# Redesigning a nanobody against a DUF1428 protein

The target was a DUF1428 domain-containing protein from Alphaproteobacteria: MTYVDVFVAAVPHKNKAEYIRHAEAFAKMFKRQGAIAYSEAWGDDVPDGTVTSMPMAVQKTEDEDVVVGWTIWPDKTTRDAGWAAAESDPTMAEFGSTMPFDGKRMIYGGFNQIVSG

The starting nanobody, numbered sequentially rather than by an antibody scheme, was: DVQLVESGGGLVQPGGSLRLSCAASGFTFSDYALGWFRQAPGKEREFIGAIGSISGATYYAVSEKGRFTISRDNSKNTLYLQMNSLRPEDTAVYYCAAARLYFGVANENRYEYWGQGTLVTVSS

Here is the predicted structure of the unmutated complex.
């Protein structure tokens, strides 16, 4: 059963170039670990909401944009093995010394795909 | 309620050893990556190292390589820091912390839960 990881983050405008460099490194790492796809998208038309929204969920400030990412895996077993291998990957070490956004406000989860079209 | 409680701090002579423990409750311990940080008087909090939730892979700050060992016991919901060859500059309050994902673990802003800290004093 196809498995999907999703995250949403608030990323300062000024850090976009640095953020993309890290995202490209993560894309290569997760593909090596068996992901079918890795994608991130920079917010453009993201509603502010009144009850809830992506900006509210990540506590976005005026200096930041919403970023969403997802990793598609062939199954949960491959996904769990991929995350275990990622714990030892040099990409994790490089990212740990600099982080171009506030990681405490990032939200994320793992999902079983229920519909494909 | 989530709790992280550090213990094992105290006074130790230079060259000595200490083992710190961090007892966790209120969340599924085995799902979390765990980190150790310290803060010396008048300094910024600094990263010591972290341990993953899936493989148990460890990652250490360059300055602490070789003297400190991080381990975890998921059956006891406890994180450990073994510190050897202690020096006066290791004097600090030591904090444990927990994060759901094991990337960016050297950055304190990845950690959702924090302990109150335990004081380690290295002095003759």
């Amino acid at each position: 059963m196809t498995y999907v990881d999703v995250f949403v983050a608030a990323v300062p405008h000024k850090n976009k170039a640095e953020y993309i460099r890290h995202a490209e490194a993560f894309a290569k790492m997760f593909k090596r670990q068996g992901a079918i796809a890795y994608s991130e998208a920079w917010g453009d038309d993201v509603p502010d909401g009144t009850v809830t929204s992506m900006p509210m969920a990540v506590q976005k400030t005026e200096d930041e944009d919403v970023v969403v990412g997802w990793t598609i895996w062939p199954d949960k077993t491959t996904r769990d093995a991929g995350w275990a291998a990622a714990e030892s990957d040099p990409t994790m070490a490089e990212f740990g010394s600099t982080m171009p956004f506030d990681g405490k406000r990032m939200i994320y989860g793992g999902f079983n795909q229920i519909v494909s079209g | 309620d989530v709790q992280l409680v550090e213990s094992g701090g105290g006074l130790v002579q230079p060259g000595g050893s200490l083992r710190l423990s961090c007892a966790a409750s209120g969340f599924t311990f085995s799902d979390y990556a765990l980190g150790w940080f310290r803060q010396a008087p008048g300094k910024e909090r600094e990263f010591i190292g972290a341990i993953g939730s899936i493989s148990g892979a460890t990652y250490y700050a360059v300055s602490e390589k070789g003297r400190f060992t991080i381990s975890r016991d998921n059956s006891k919901n406890t994180l450990y820091l073994q510190m050897n060859s202690l020096r006066p500059e290791d004097t600090a309050v030591y904090y444990c912390a927990a994060a759901r994902l094991y990337f960016g673990v050297a950055n304190e802003n990845r950690y959702e839960y924090w302990g109150q800290g335990t004081l380690v004093t290295v002095s003759s």

All structures and outcomes here were computed, and none was confirmed by experiment.

1. I54N, in the binder's CDR2 loop, was predicted to weaken binding. The isoleucine had rested against W83, A84 and E87 on a target helix, with its backbone hydrogen-bonded to E87. The variant could not be placed reliably on the target, but a small polar amide was probably a poor substitute for a hydrophobic side chain beside a tryptophan. The starting sequence remained the working design.

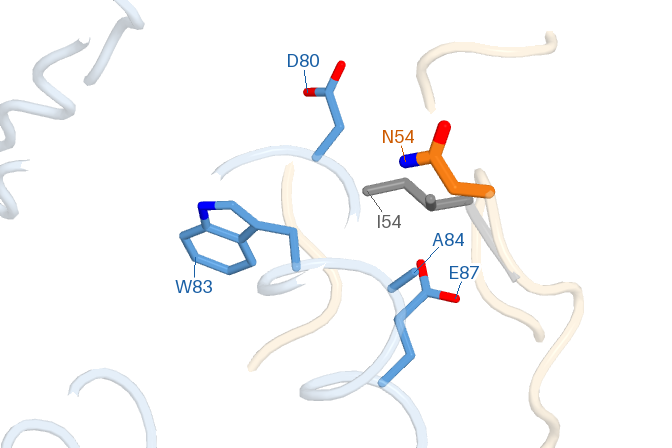
I54N laid onto the earlier design's pose, with the old side chain in gray, the new one in orange and target residues D80, W83, A84 and E87 in blue. Throughout, dashed lines are the polar contacts of just the one model drawn; only those that persist from model to model count as bonds in the text.

2. N107W, in CDR3, was computed to be unfavorable and was dropped. The asparagine had only grazed G96 and M99 in a target loop. Tryptophan offered far more surface for contact, yet no dependable binding arrangement emerged, so the ring may have been too bulky for this spot.

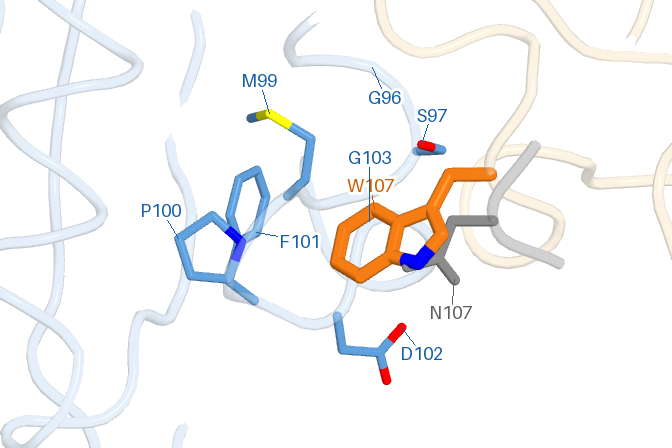
N107W beside target residues G96, S97 and M99 through G103.

3. Y102N+R110K brought a predicted loss and was set aside. In CDR3, Y102 had leaned on target E87, while R110 had lain against target M99 and hydrogen-bonded to the backbone of target G103. The pair removed an aromatic ring and reshaped a positive side chain. The resulting complex was uncertain, and either replacement could have been responsible.

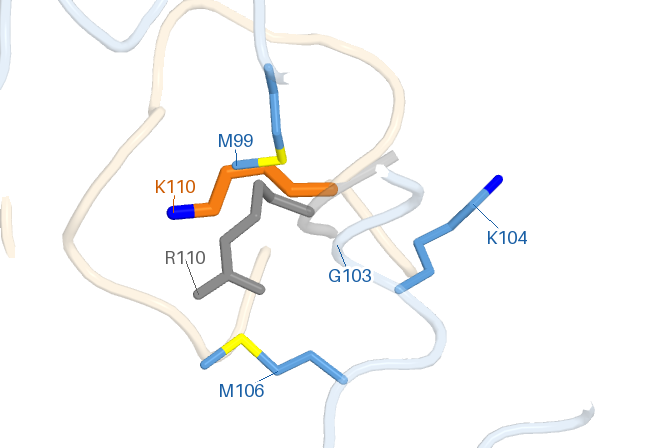
R110K near target residues M99, G103, K104 and M106.

4. G56R+F103W was predicted to impair binding severely. The backbone of G56 in CDR2 had hydrogen-bonded to target E87, and F103 in CDR3 had nestled among the target's hydrophobic F26, M92, F95 and M106. Both replacements added bulk, so crowding was plausible at either site, though there was no trustworthy pose to show it. Neither was kept.

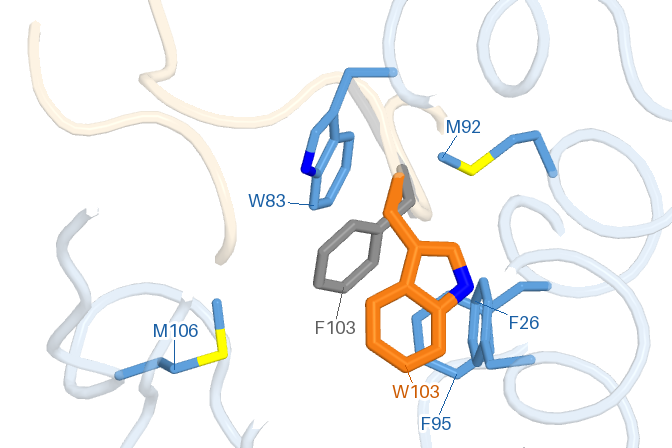
F103W laid onto the earlier design's pose, among target residues F26, W83, M92, F95 and M106.

5. With L101I+N107Q, both in CDR3, binding was predicted to weaken. L101 had contacted target Y108, and N107 had brushed target G96 and M99. Moving a branch point and lengthening an amide were modest changes chemically, but together they left the binder's placement in doubt. Their effects could not be separated, and the working design stood.

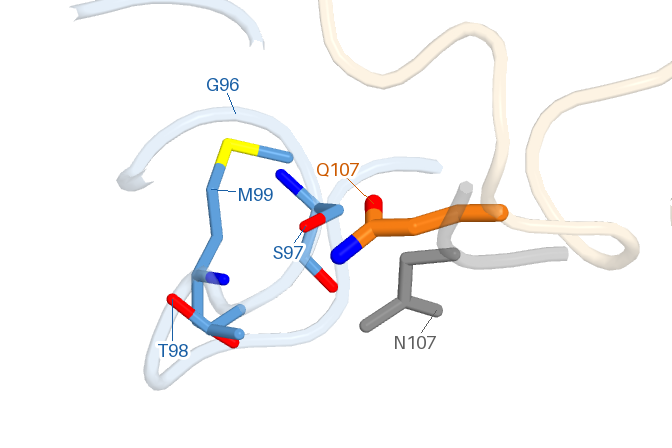
N107Q alongside target residues G96, S97, T98 and M99.

6. E112D, near the end of CDR3, was computed to be unfavorable and was not retained. The replacement kept the negative charge on a shorter side chain. Because E112 had made no consistent contact with the target and the variant had no reliable pose, the contacts did not explain the loss.

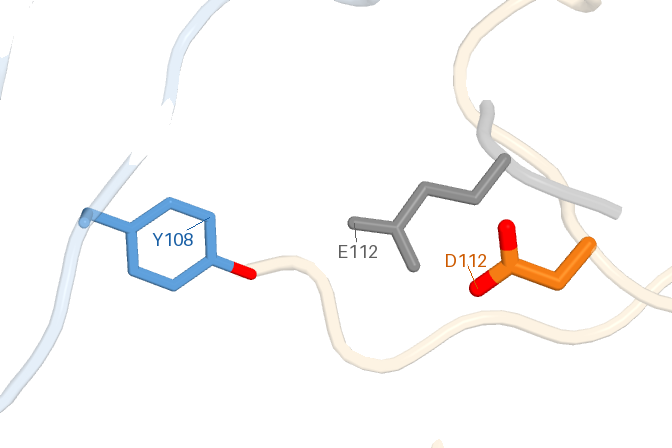
E112D with target residue Y108.

7. S53P left predicted binding essentially unchanged. The backbone of this CDR2 serine had hydrogen-bonded to target E87, whereas proline, which has no backbone NH to donate, only skimmed that residue. The bond may have been dispensable, or a stiffer loop may have offset its loss. The working design kept serine.

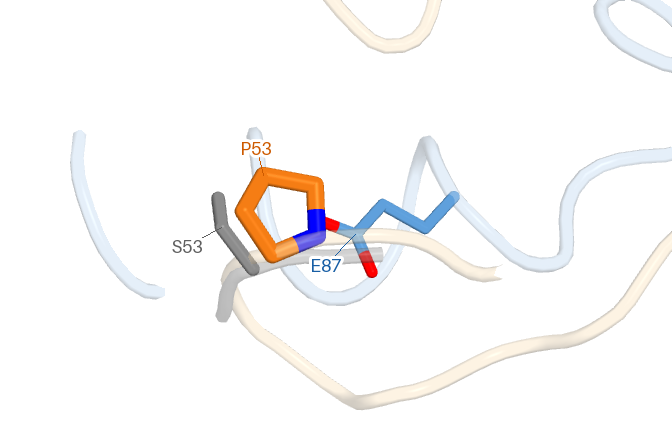
S53P next to target residue E87.

8. Y102H was predicted to impair binding and was discarded. The binder's tyrosine had lain against target E87, and with histidine the complex was no longer well defined. This single replacement suggested that aromatic character alone was not enough, perhaps because histidine's ring is smaller and more polar.

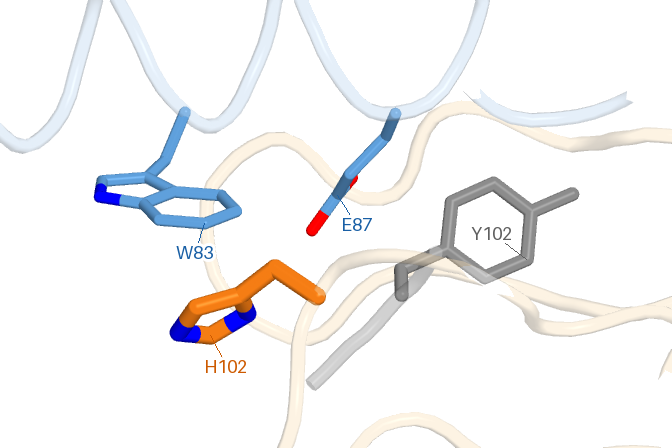
Y102H near target residues W83 and E87.

9. Y102F was predicted to strengthen binding. Phenylalanine preserved the contact with target E87 and also reached target A93. Elsewhere, binder Y59 gained contacts with target P90 and E94, including a hydrogen bond to E94. Taken with the histidine result, this suggested that the site preferred a nonpolar ring without the hydroxyl group. The variant became the working design.

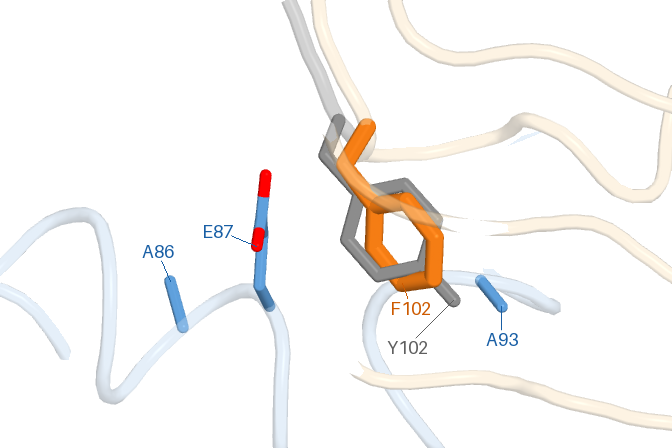
Y102F with target residues A86, E87 and A93.

10. G104I, in CDR3, produced a large predicted loss and was rejected. The glycine had formed a backbone-to-backbone hydrogen bond with target M92. Such a close approach probably left little room for a branched side chain, and the loop may also have needed glycine's unusual flexibility. The variant's own contacts could not be established.

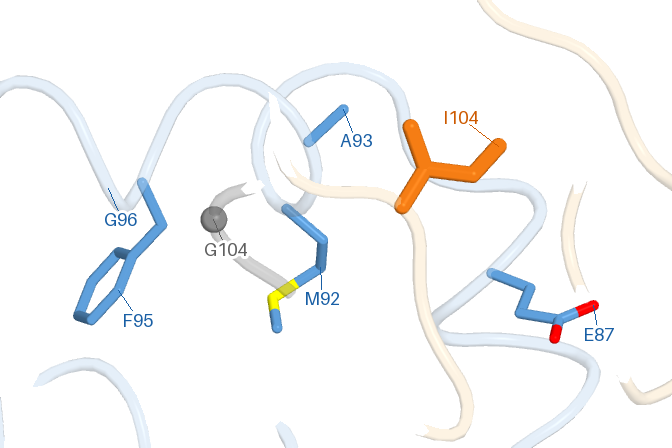
G104I laid onto the earlier design's pose, near target residues E87, M92, A93, F95 and G96.

11. L101F was computed to be about neutral. The binder's leucine had touched target W83 and Y108. Phenylalanine kept Y108 but exchanged W83 for target M106, while binder N107 picked up a contact with target S97. The larger hydrophobic side chain seemed to rearrange the packing without improving it, so leucine stayed.

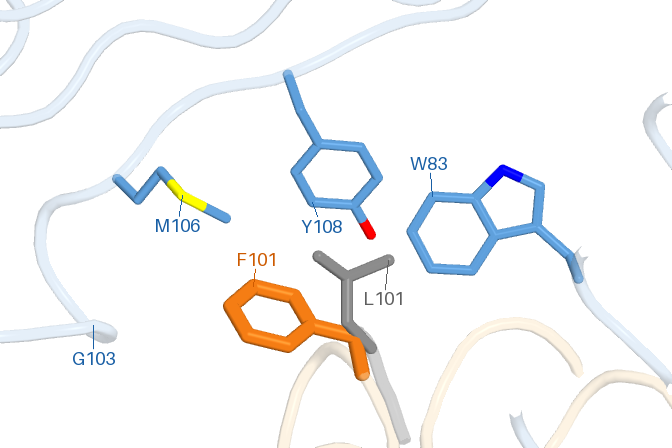
L101F among target residues W83, G103, M106 and Y108.

12. F102L+N107R was predicted to weaken binding sharply. In the working design, F102 had contacted target E87 and A93, and N107 had settled against target G96, hydrogen-bonding to its backbone. Losing the flat ring, introducing a long charged side chain, or both could have disturbed CDR3. The variant yielded no convincing complex and went no further.

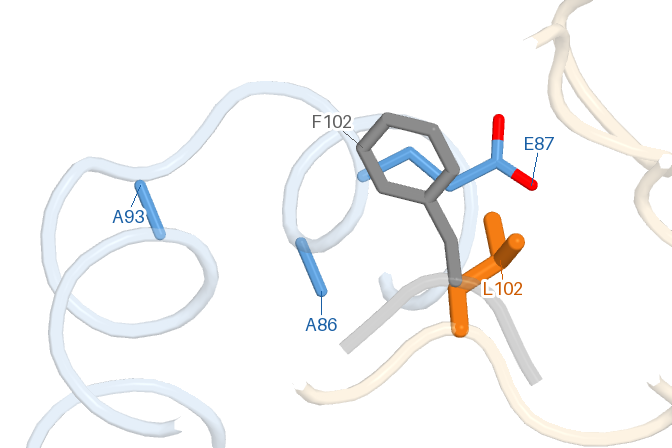
F102L beside target residues A86, E87 and A93.

13. S55G, in CDR2, was computed to be strongly unfavorable. The serine had touched target A84 and hydrogen-bonded to target E87 through both its backbone and its side chain. Glycine removed the hydroxyl and probably loosened the loop around that glutamate, although the variant's pose was too uncertain to confirm this. Serine was retained.

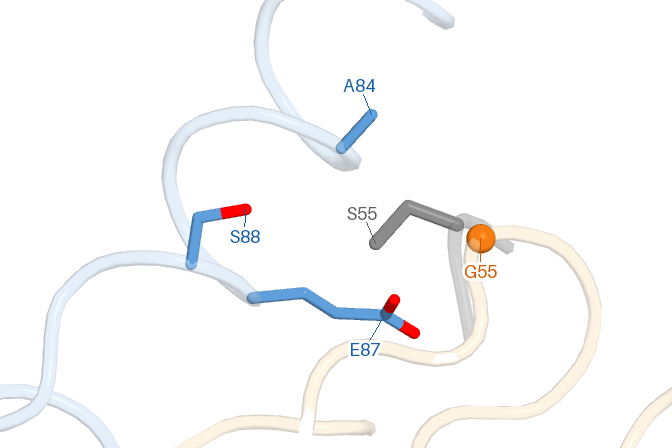
S55G laid onto the earlier design's pose, with target residues A84, E87 and S88.

14. R110Q gave a predicted gain and entered the working design. Glutamine lay against target M99, as arginine had, and the differences appeared elsewhere. Binder R100 gained a hydrogen bond to the backbone of target K104, and binder A106 formed a backbone-to-backbone bond with target G96, while binder Y59 lost its contacts with target P90 and E94. A shorter, neutral side chain may have let CDR3 settle more comfortably near the positively charged K104.

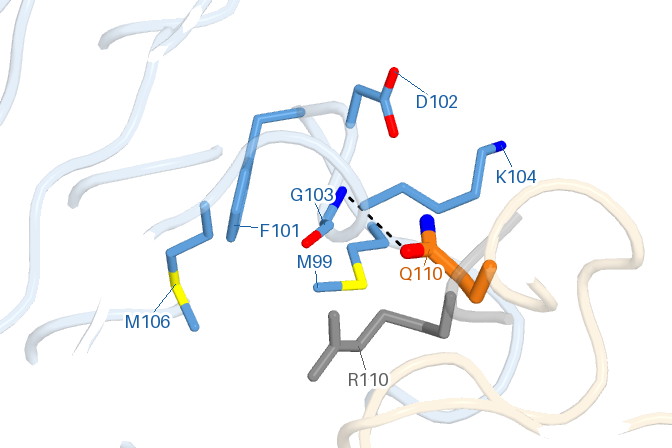
R110Q near target residues M99, F101, D102, G103, K104 and M106.

15. S53N+I54L was predicted to improve binding, and both replacements were carried forward. These CDR2 positions kept their backbone hydrogen bonds to target E87, and leucine covered target W83, A84 and E87 as isoleucine had. Binder Y59 gained a contact with target G96, while binder E112 lost its contact with target K104. The unchanged local contacts offered no clear explanation, and neither replacement could be credited alone.

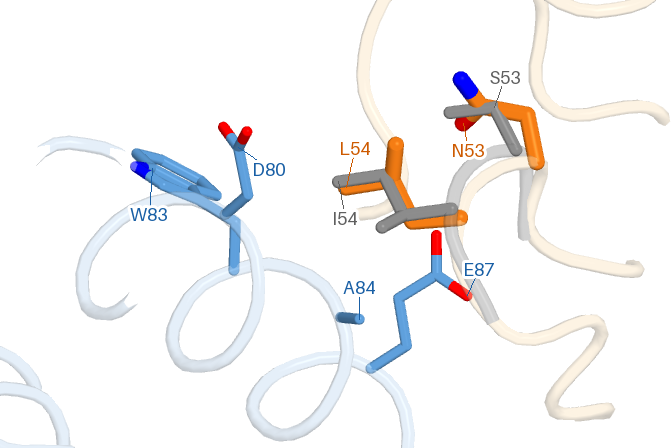
S53N+I54L with target residues D80, W83, A84 and E87.

16. A57V+Y59F, also in CDR2, led to a large predicted loss. Position 57 kept its contact with target E87 but lost S88, and position 59 kept target A93 but lost G96. Nearby, binder S55 lost its packing and hydrogen bond with target A84, and binder G56 lost its backbone bond to E87. Valine's extra bulk or the missing tyrosine hydroxyl may have shifted the loop against the target helix. The pair was dropped.

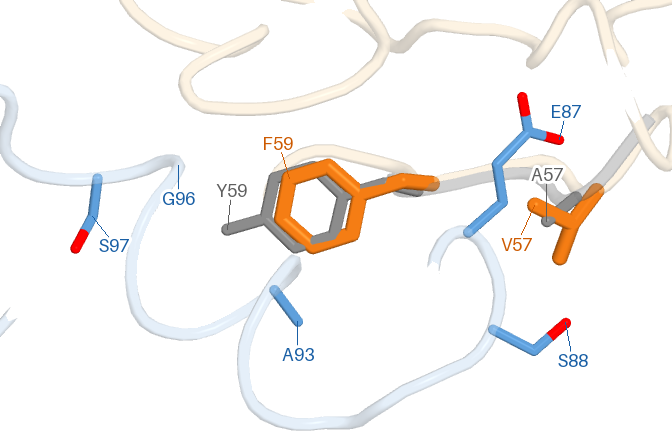
A57V+Y59F beside target residues E87, S88, A93, G96 and S97.

17. L101F, now made in the updated working design, again had no appreciable effect on predicted binding. Leucine had contacted target Y108, and phenylalanine reached both Y108 and target M106. The position appeared to accept either side chain, with the added contact bringing no net benefit. Leucine remained.

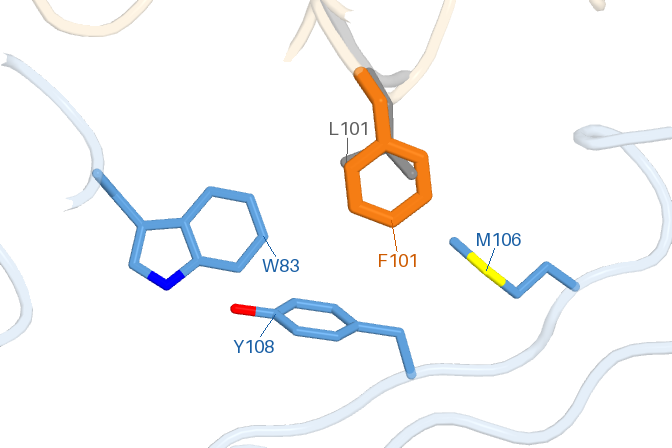
L101F near target residues W83, M106 and Y108.

18. A99K, at the base of CDR3, was computed to be favorable and was kept. Neither alanine nor lysine made a sustained contact with the target, so the effect was probably indirect, perhaps through the shape of the loop. Binder Y59 gained a hydrogen bond to the backbone of target A93 while losing touch with target G96. Binder Q110 bonded to the backbone of target F101, and binder E112 regained its contact with target K104.

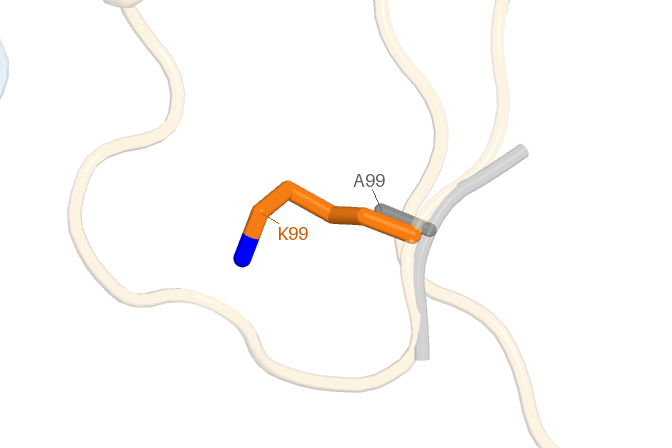
A99K, with no target residue close enough to be drawn.

The best design overall carried S53N+I54L+A99K+Y102F+R110Q. It was predicted to bind far better than the starting nanobody, and its interface was modelled with confidence.

Its sequence was: DVQLVESGGGLVQPGGSLRLSCAASGFTFSDYALGWFRQAPGKEREFIGAIGNLSGATYYAVSEKGRFTISRDNSKNTLYLQMNSLRPEDTAVYYCAAKRLFFGVANENQYEYWGQGTLVTVSS

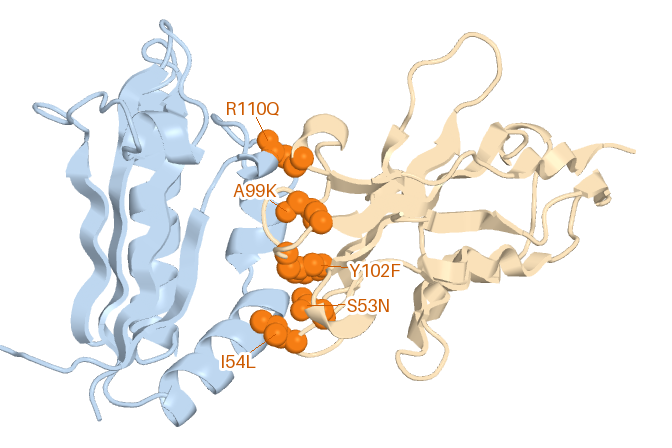
The whole final complex, with the target in pale blue, the binder in pale orange and the side chains that differ from the start as orange spheres.

In CDR2, the predictions favored a loop fitted closely around target E87. Binder positions 53 to 55 offered backbone hydrogen bonds to that glutamate, and S55 added its hydroxyl. Position 54 suited a hydrophobic side chain, leucine or isoleucine, against target W83 and A84. The small A57 and the hydrogen-bonding Y59 were best left in place, although they were only changed together.

In CDR3, the predictions favored nonpolar packing supported by hydrogen bonds to the target's backbone. Binder position 101 took leucine or phenylalanine against target Y108, position 102 preferred phenylalanine against target E87, and binder F103 sat among target F26, W83 and M92. Glycine suited binder position 104, just before V105 and A106 paired their backbones with target G96. Binder R100 bonded to the backbone of target K104 and M106, and a neutral glutamine at 110 did the same with target F101 and G103. Lysine at binder position 99 helped without a steady contact of its own.

The predictions argued against a small polar residue at binder position 54, glycine at 55, histidine at 102, a branched side chain at 104, tryptophan at 107 and a shortened acid at 112. Added bulk at 56, 57 or 103 also called for caution, though that evidence came only from paired replacements.